# Side-chain replacements in a nanobody against a Flavobacteriaceae redoxin

The site on this Redoxin family protein from Flavobacteriaceae posed a mixed chemical problem. Its loops and helices set tryptophans among arginines, lysines and small polar groups, so a binder had to cover hydrophobic surface without burying unpaired charges. Every structure and binding outcome described here was computed, and none was measured.

Target sequence: MSIKRIILLVALHIFLVGNAQEKRFTQAALLDTLIDTQGNRVTFASVLKKHEGKPVFIDIWATWCRDCLVAMPQLHELMDDAKKVDFVFISLDRNQDSWRKGIEKYDLGQREHYFSVEGWKSDLFSSIDLDWIPRYMIIGPDGKIELFKAIKLDDIELKRIIDLNHKK

Starting nanobody (VHH): DVQLVESGGGLVQPGGSLRLSCVASGFTFSGYWMGWVRQAPGKGLEWVSEISFDGDTYYADSVKGRFAISRDNAKNTLYLQMNRLKPEDTAVYYCARGESRGGGKSYAGQGTQVTVSS

Predicted structure:
């Protein structure tokens, strides 16, 4: 094998390992504006800051999302079991009325909720290549993304991360 | 093929009423949120109203109390009853199929013209 092929293989290996090791939100994602349940505009950075030092489970959902609604019983079971994980909901509802009524209808009123102002094209959702909901993410106590993407609660990486590091 | 065909637009005086209809085909109508969006001359699209697959209704602030959305799943038809019409309601009204899953495309019909003028 030539020296050029060895250098290429080593460079490719280093690149893949380096890219997989530490992932954080972009500055644009962190500056994205959300609306809280009191109607205040907040940045995504401030949401993450509230949970610094604890793992955060992010659920991106909407009341029009049938797969999100079908998952609700299993989600409630997870939230009852995973006491050491903070749960944050970010809605892709098209209006705040459906969002607020959905929080009540699906018994999510004791959780932390935000409404996405810019929706699918927001800096936050663009930065994570959001193309499907429900979307689940797990953010570590240090703000690093531990689970980038799951679309089902029985996702094996989601379950592994919750079970080994954050459940109870 | 997904098809949405709006009708019922027209010219009406301020304070008048119109009922828009949208006949849907090519998909399971009852499984989708359905809605109305409008486009005034020279403006962007404005969300007007939606109705959930369970029949819950939602309205923009500008039309609350004046407009009523409904659906007849047996006839694959969406309705918009528009009362106490104002010149500001002048627009092309589009029937829209909402997403039932994340990441899907929304579909809209050809539109029906509503003109509110004295």
């Amino acid at each position: 094998m030539s020296i050029k092929r060895i250098i290429l293989l080593v460079a490719l290996h280093i690149f893949l390992v380096g890219n997989a090791q530490e992932k954080r939100f972009t500055q644009a994602a962190l500056l994205d504006t959300l609306i809280d349940t009191q109607g205040n505009r907040v940045t995504f950075a401030s949401v993450l800051k509230k949970h610094e030092g604890k793992p955060v489970f992010i659920d991106i959902w909407a009341t029009w999302c049938r797969d999100c609604l079908v998952a609700m019983p299993q989600l409630h079971e997870l939230m009852d079991d995973a006491k050491k994980v903070d749960f944050v909901f970010i809605s892709l509802d098209r209006n705040q009325d459906s969002w607020r009524k959905g929080i009540e209808k699906y018994d999510l009123g004791q959780r932390e909720h935000y409404f996405s102002v810019e929706g699918w094209k927001s800096d936050l959702f663009s930065s994570i290549d959001l193309d499907w909901i429900p979307r689940y993410m797990i953010i570590g106590p240090d703000g690093k993304i531990e689970l980038f993407k799951a679309i089902k609660l029985d996702d094996i990486e989601l379950k592994r991360i919750i079970d080994l590091n954050h459940k109870k | 093929d997904v098809q949405l065909v709006e009708s019922g637009g027209g010219l009406v005086q301020p304070g008048g009423s119109l009922r828009l209809s949208c006949v849907a085909s090519g998909f399971t109508f009852s499984g989708y949120w359905m809605g109305w969006v409008r486009q005034a001359p020279g403006k962007g699209l404005e969300w007007v109203s939606e109705i959930s697959f369970d029949g819950d209704t939602y309205y923009a602030d500008s039309v609350k109390g004046r407009f009523a959305i409904s659906r007849d799943n047996a006839k694959n038809t969406l309705y918009l009853q528009m009362n106490r019409l104002k010149p500001e309601d002048t627009a092309v009204y589009y029937c829209a199929r909402g997403e039932s899953r994340g990441g899907g495309k929304s579909y809209a019909g050809q539109g029906t013209q509503v003109t509110v003028s004295s």

Numbering runs sequentially along each chain, without an antibody scheme. Each design was made from, and compared with, the best one so far, called the baseline.

## Trp33Leu

The binder's Trp33, in CDR1, lay against target Thr63, Trp64 and Ser98. Trp33Leu was a large predicted regression from the baseline. No reliable binding arrangement emerged, possibly because leucine could not cover the surface spanned by the broad indole ring.

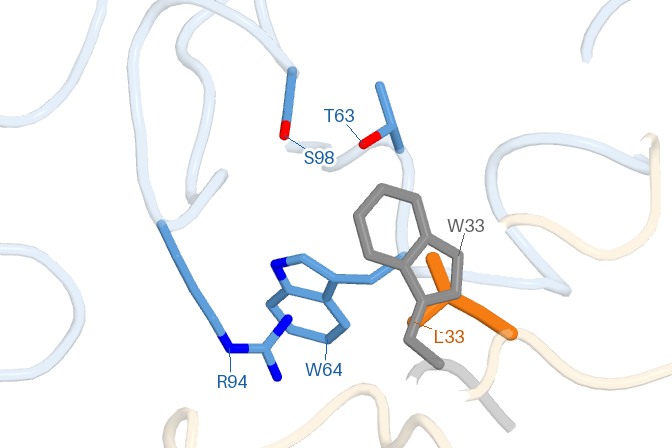
Trp33Leu is shown with the old side chain gray, the new one orange, and target Thr63, Trp64, Arg94 and Ser98 blue. Throughout, dashed lines are the polar contacts of just the one model drawn; the text goes by what most predictions agree on, which may be fewer bonds.

## Arg101Gly/Gly103Pro

Just beyond Ser100 of CDR3, binder Arg101 rested on target Trp132, while Gly103 grazed target Trp120 and Asp131. Arg101Gly/Gly103Pro raised predicted affinity and became the baseline.

Gly101 made a backbone-to-backbone hydrogen bond with target Ile133, and Pro103 settled against target Trp120 and Asp131. Binder Glu99 gained a hydrogen bond to target Trp120, while binder Trp47 left target Asn95. Proline may have stiffened the loop while glycine allowed a close approach, but neither replacement could be credited alone.

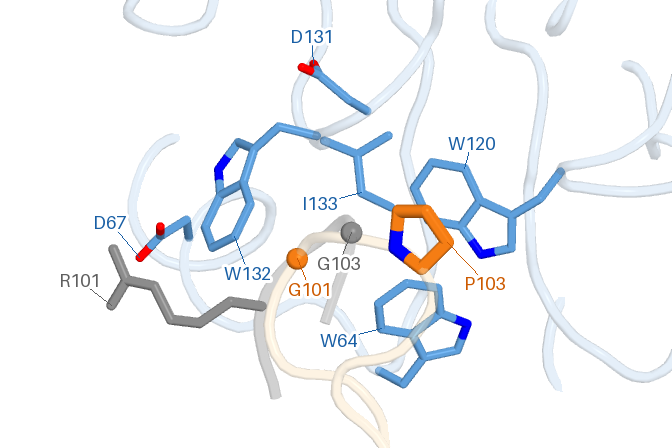
Arg101Gly/Gly103Pro is shown with target Trp64, Asp67, Trp120, Asp131, Trp132 and Ile133.

## Tyr32Ser/Pro103Gly

Binder Tyr32, in CDR1, had no consistent partner, and Pro103 lay on target Trp120 and Asp131. Against the baseline, Tyr32Ser/Pro103Gly lost on predicted affinity.

Ser32 also lacked a partner, and Gly103 only skimmed target Asp131, Trp132 and Ile133. The backbone bond to Ile133 disappeared, although binder Trp47 regained target Asn95. A looser loop was a plausible cause, but Ser32 may have contributed.

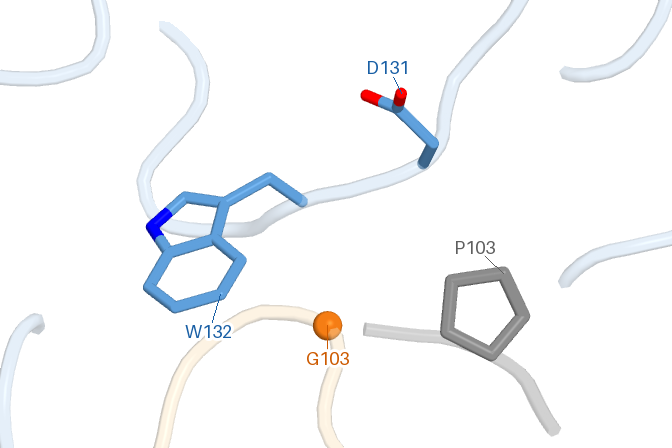
Pro103Gly is shown near target Asp131 and Trp132, with the old binder laid onto the new pose.

## Asp54Gln/Pro103Asn

In CDR2, binder Asp54 formed a salt bridge with target Lys105, while Pro103 contacted target Trp120 and Asp131. Asp54Gln/Pro103Asn was computed to be a severe step down from the baseline. The binder could not be placed with confidence. Removing the charge, the rigid ring or both may have been responsible.

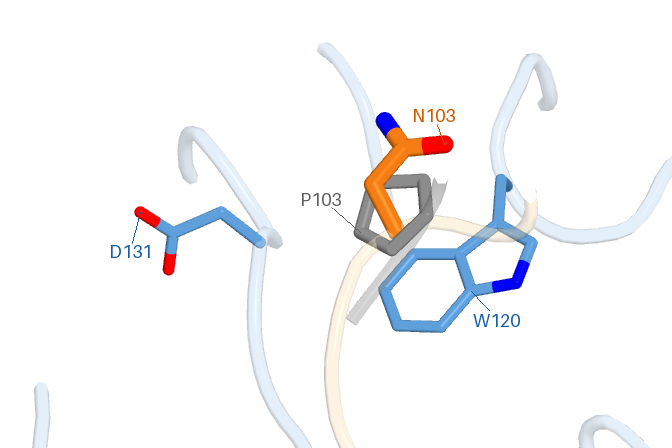
Pro103Asn is shown beside target Trp120 and Asp131.

## Phe53Tyr/Tyr58Pro

Two CDR2 aromatics were replaced together: Phe53, which touched target Trp64 and Leu69, and Tyr58, which touched target Asp97 and Ser98. Phe53Tyr/Tyr58Pro sharply lowered predicted affinity, and no dependable pose was found. Proline removes both an aromatic face and a backbone hydrogen-bond donor, making it a reasonable suspect, but the added hydroxyl at position 53 was never tested separately.

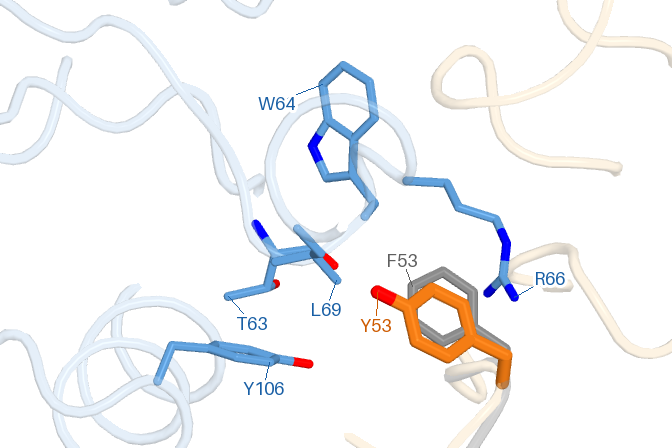
Phe53Tyr is laid onto the earlier design's pose, beside target Thr63, Trp64, Arg66, Leu69 and Tyr106.

## Gly102Phe

Binder Gly102 made only glancing contact with target Trp120, Asp131 and Trp132. Gly102Phe lost heavily to the baseline on predicted affinity.

Phe102 packed against target Trp120 and formed a backbone hydrogen bond with target Asp131. Binder Tyr32 reached target Arg66, and binder Ser100 engaged target Asp67 and Trp132. However, binder Glu99 lost target Trp64 and Trp120, and Gly101 lost its bond to target Ile133. Accommodating the ring apparently rearranged the loop at a cost that the new contacts did not repay.

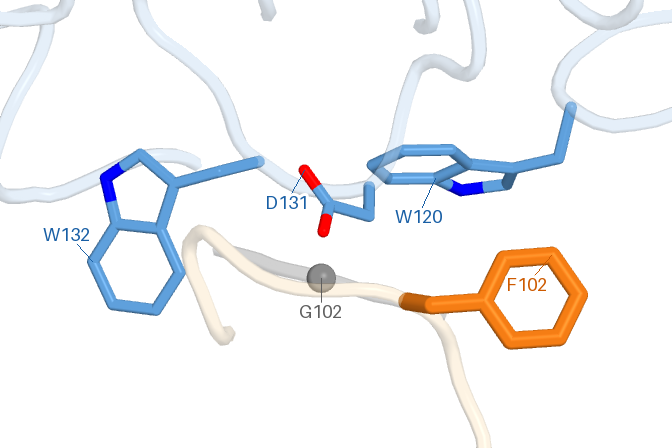
Gly102Phe is shown with target Trp120, Asp131 and Trp132.

## Gly101Met

Binder Gly101 was hydrogen-bonded to the backbone of target Ile133. Gly101Met was a predicted improvement on the baseline and was carried forward.

The pose shifted, and Met101 both packed against target Arg94 and made a backbone hydrogen bond to it. The backbone of binder Gly98 also bonded to that arginine, while binder Tyr32 met target Arg66 and Pro103 met target Lys121. In exchange, the binder lost Asp56's salt bridge to target Lys105, Glu99's hydrogen bond to target Trp120 and Pro103's contact with target Asp131. The gain probably came from satisfying both parts of Arg94, its hydrocarbon stem and its hydrogen-bonding tip.

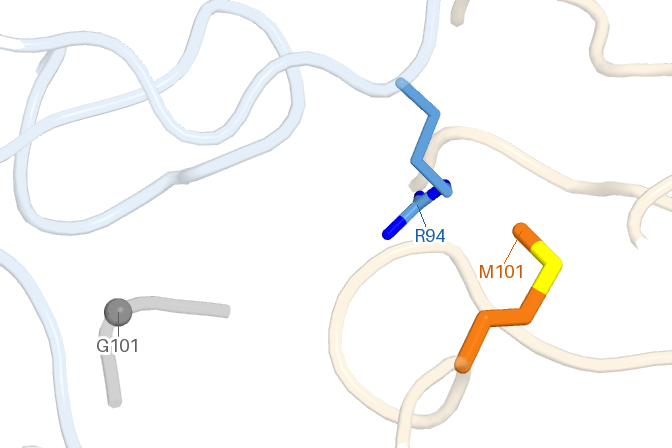
Gly101Met is shown beside target Arg94, with the old binder laid onto the new pose.

## Tyr32Asp

Binder Tyr32 now leaned on target Arg66. Tyr32Asp kept predicted affinity about level, and the baseline was retained. Asp32 only brushed the arginine, forming no salt bridge, and binder Pro103 lost target Lys121. Neither packing contact therefore seemed to contribute much.

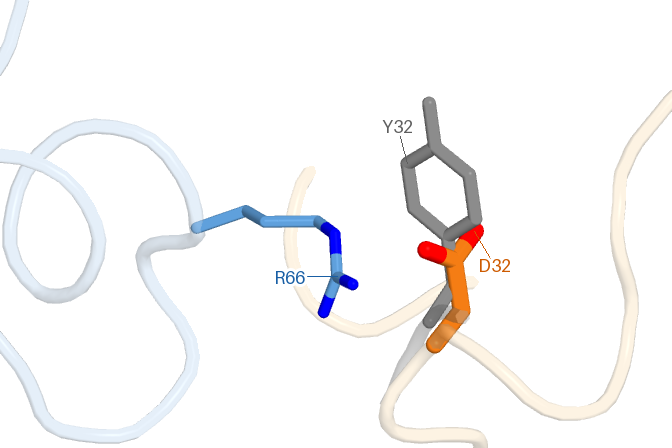
Tyr32Asp is shown next to target Arg66.

## Glu99Leu

In CDR3, binder Glu99 lay against target Trp64. Glu99Leu lost by a wide margin on predicted affinity and yielded no trustworthy pose. Although leucine is a natural partner for tryptophan, its branched shape may have fitted poorly, or glutamate's charge may have mattered near target Arg66 and Arg94.

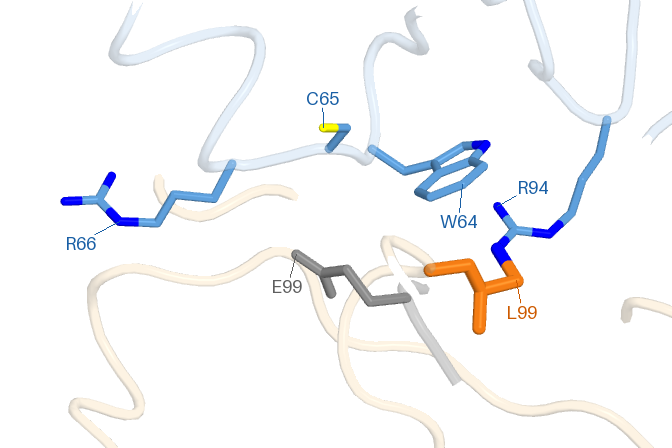
Glu99Leu is shown with target Trp64, Cys65, Arg66 and Arg94.

## Trp33Ile

In this baseline, binder Trp33 hydrogen-bonded to the backbone of target Thr63 while covering target Thr63, Trp64 and Ser98. Trp33Ile was a major predicted regression. Its position on the target was uncertain, plausibly because isoleucine offers neither a flat ring nor a side-chain hydrogen-bond donor.

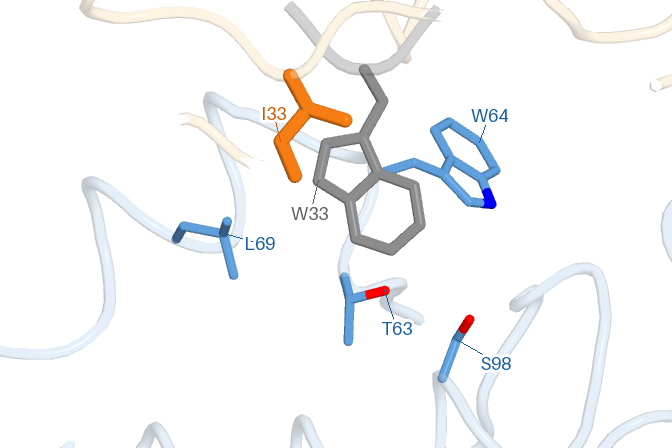
Trp33Ile is shown among target Thr63, Trp64, Leu69 and Ser98.

## Tyr58Asp

Binder Tyr58 stretched across target Asn95, Asp97 and Ser98, where a loop entered a helix. Tyr58Asp greatly lowered computed affinity, leaving no convincing pose. The short carboxylate probably sacrificed the ring's packing and may also have been repelled by target Asp97.

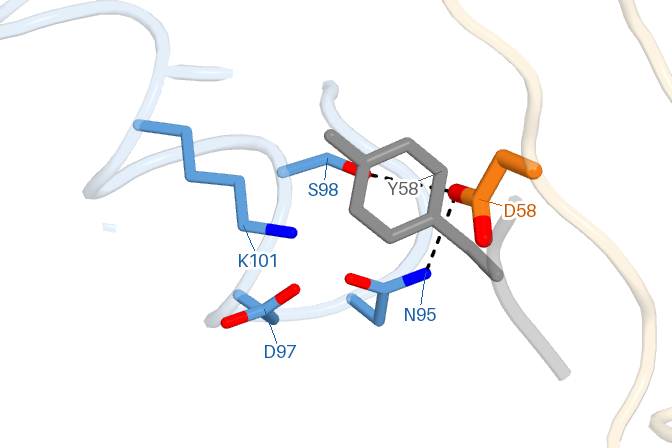
Tyr58Asp is shown with target Asn95, Asp97, Ser98 and Lys101.

## Trp33Met

Methionine next replaced binder Trp33, the partner of target Thr63, Trp64 and Ser98. This design fell far behind the baseline on predicted affinity. Met33 kept contact with Trp64 alone, and the hydrogen bond to Thr63 was gone. A flexible hydrophobic chain seemed able to do only part of the indole's job.

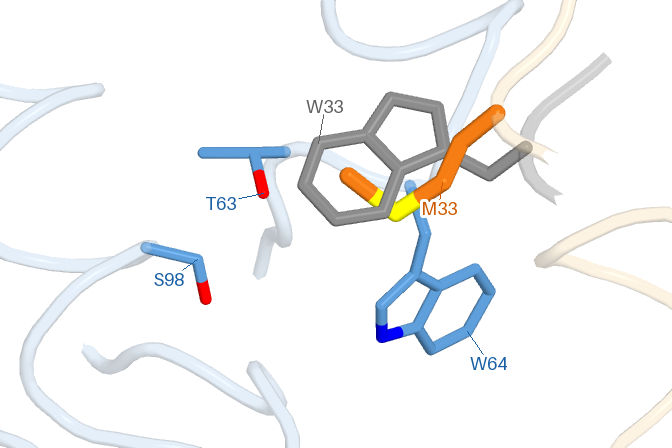
Trp33Met is shown beside target Thr63, Trp64 and Ser98.

## Asp54Trp

Binder Asp54 was still paired with target Lys105. Asp54Trp was a predicted regression from the baseline.

Trp54 spread over target Thr63, Ser98, Lys101, Gly102 and Lys105, and binder Glu50 and Phe53 gained packing against target Arg94 and Lys105, respectively. However, binder Trp47 and Met101 stopped packing against Arg94, Tyr58 lost target Ser98, and binder Asp56 approached the like charge of target Asp97. The added surface apparently could not offset these disturbances and the missing salt bridge.

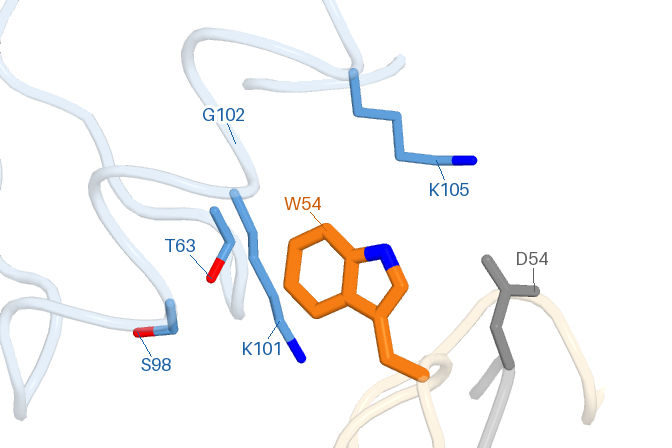
Asp54Trp is shown with target Thr63, Ser98, Lys101, Gly102 and Lys105.

## Tyr58Arg

Arginine took the place of binder Tyr58, which covered target Asn95, Asp97 and Ser98. Tyr58Arg steeply reduced predicted affinity, and no reliable complex was modelled. Arginine could in principle have paired with Asp97, but with both charges faring poorly here, the ring's shape was probably what mattered.

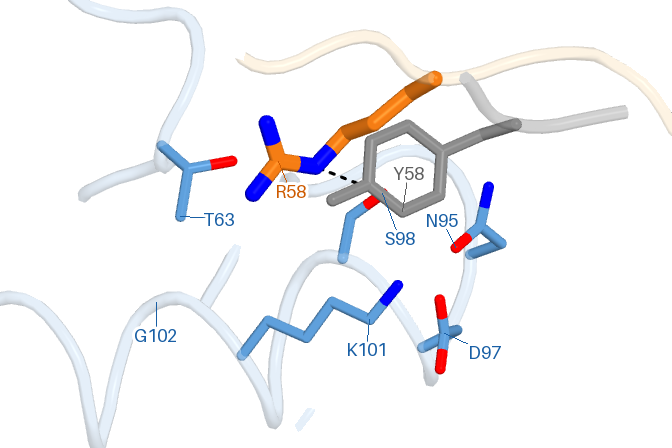
Tyr58Arg is shown with target Thr63, Asn95, Asp97, Ser98, Lys101 and Gly102.

## Trp33Leu on the Met101 baseline

Leucine again replaced binder Trp33, whose contacts with target Thr63, Trp64 and Ser98 now included the hydrogen bond. The design lost badly on predicted affinity. This time a pose was obtained, but Leu33 reached only target Trp64, and binder Pro103 lost target Lys121. The remodelled loop did not appear to lessen the need for the indole.

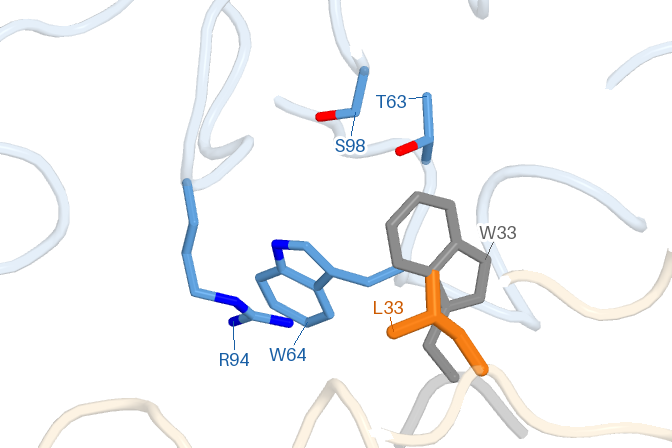
Trp33Leu is shown near target Thr63, Trp64, Arg94 and Ser98.

## Ser100Asp

Binder Ser100, in CDR3, made no lasting contact with the target. Ser100Asp was a predicted improvement and became the baseline. Asp100 had no steady partner either, so the contacts did not explain the gain. Longer-range attraction to the site's basic residues was one possibility.

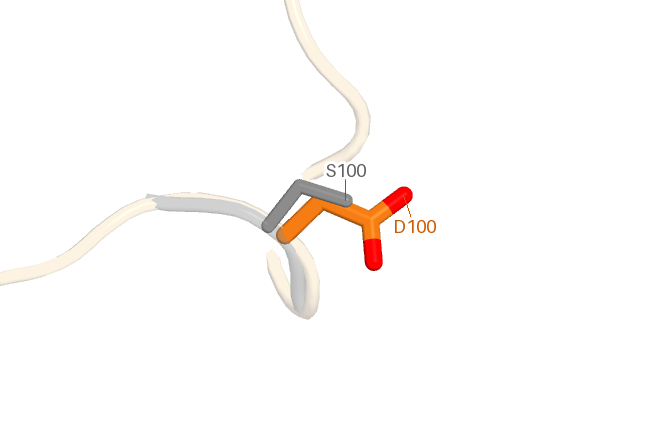
Ser100Asp is shown with no target residue close enough to be drawn.

## The best design and what the predictions favored

The best design carried Arg101Met/Gly103Pro/Ser100Asp, with position 101 having passed through glycine. It was predicted to bind far better than the start, and its interface was modelled with confidence.

Final sequence: DVQLVESGGGLVQPGGSLRLSCVASGFTFSGYWMGWVRQAPGKGLEWVSEISFDGDTYYADSVKGRFAISRDNAKNTLYLQMNRLKPEDTAVYYCARGEDMGPGKSYAGQGTQVTVSS

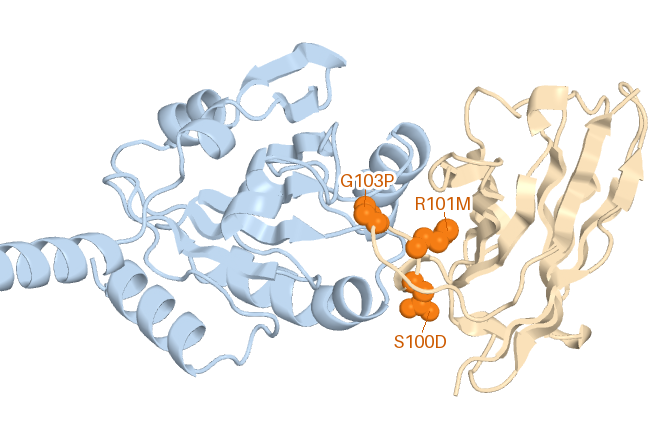
The whole final complex is shown with the target pale blue, the binder pale orange and the side chains that differ from the start as orange spheres.

The predictions favored two aromatic anchors on the binder: Trp33 over target Thr63, Trp64 and Ser98, with a hydrogen bond to the Thr63 backbone, and Tyr58 across target Asn95, Asp97 and Ser98. Around them they favored acidic side chains, with Asp54 paired to target Lys105, Glu99 against target Trp64, and Asp100 helping for reasons that remained unclear.

Target Arg94 appeared best served by mixed chemistry: packing from binder Met101 and Trp47, a salt bridge from Glu50, and backbone hydrogen bonds. Trp47 and Glu50 were never varied, so their value was inferred from contacts alone. The preferred loop also kept a small Gly102 and set Pro103 against target Trp120 and Lys121, while binder position 32 tolerated aspartate.

The predictions argued against aliphatic side chains at binder position 33, either charge at 58, leucine at 99, and bulky rings at 54 or 102. Those rings made new contacts but displaced existing ones, and modelled affinity fell.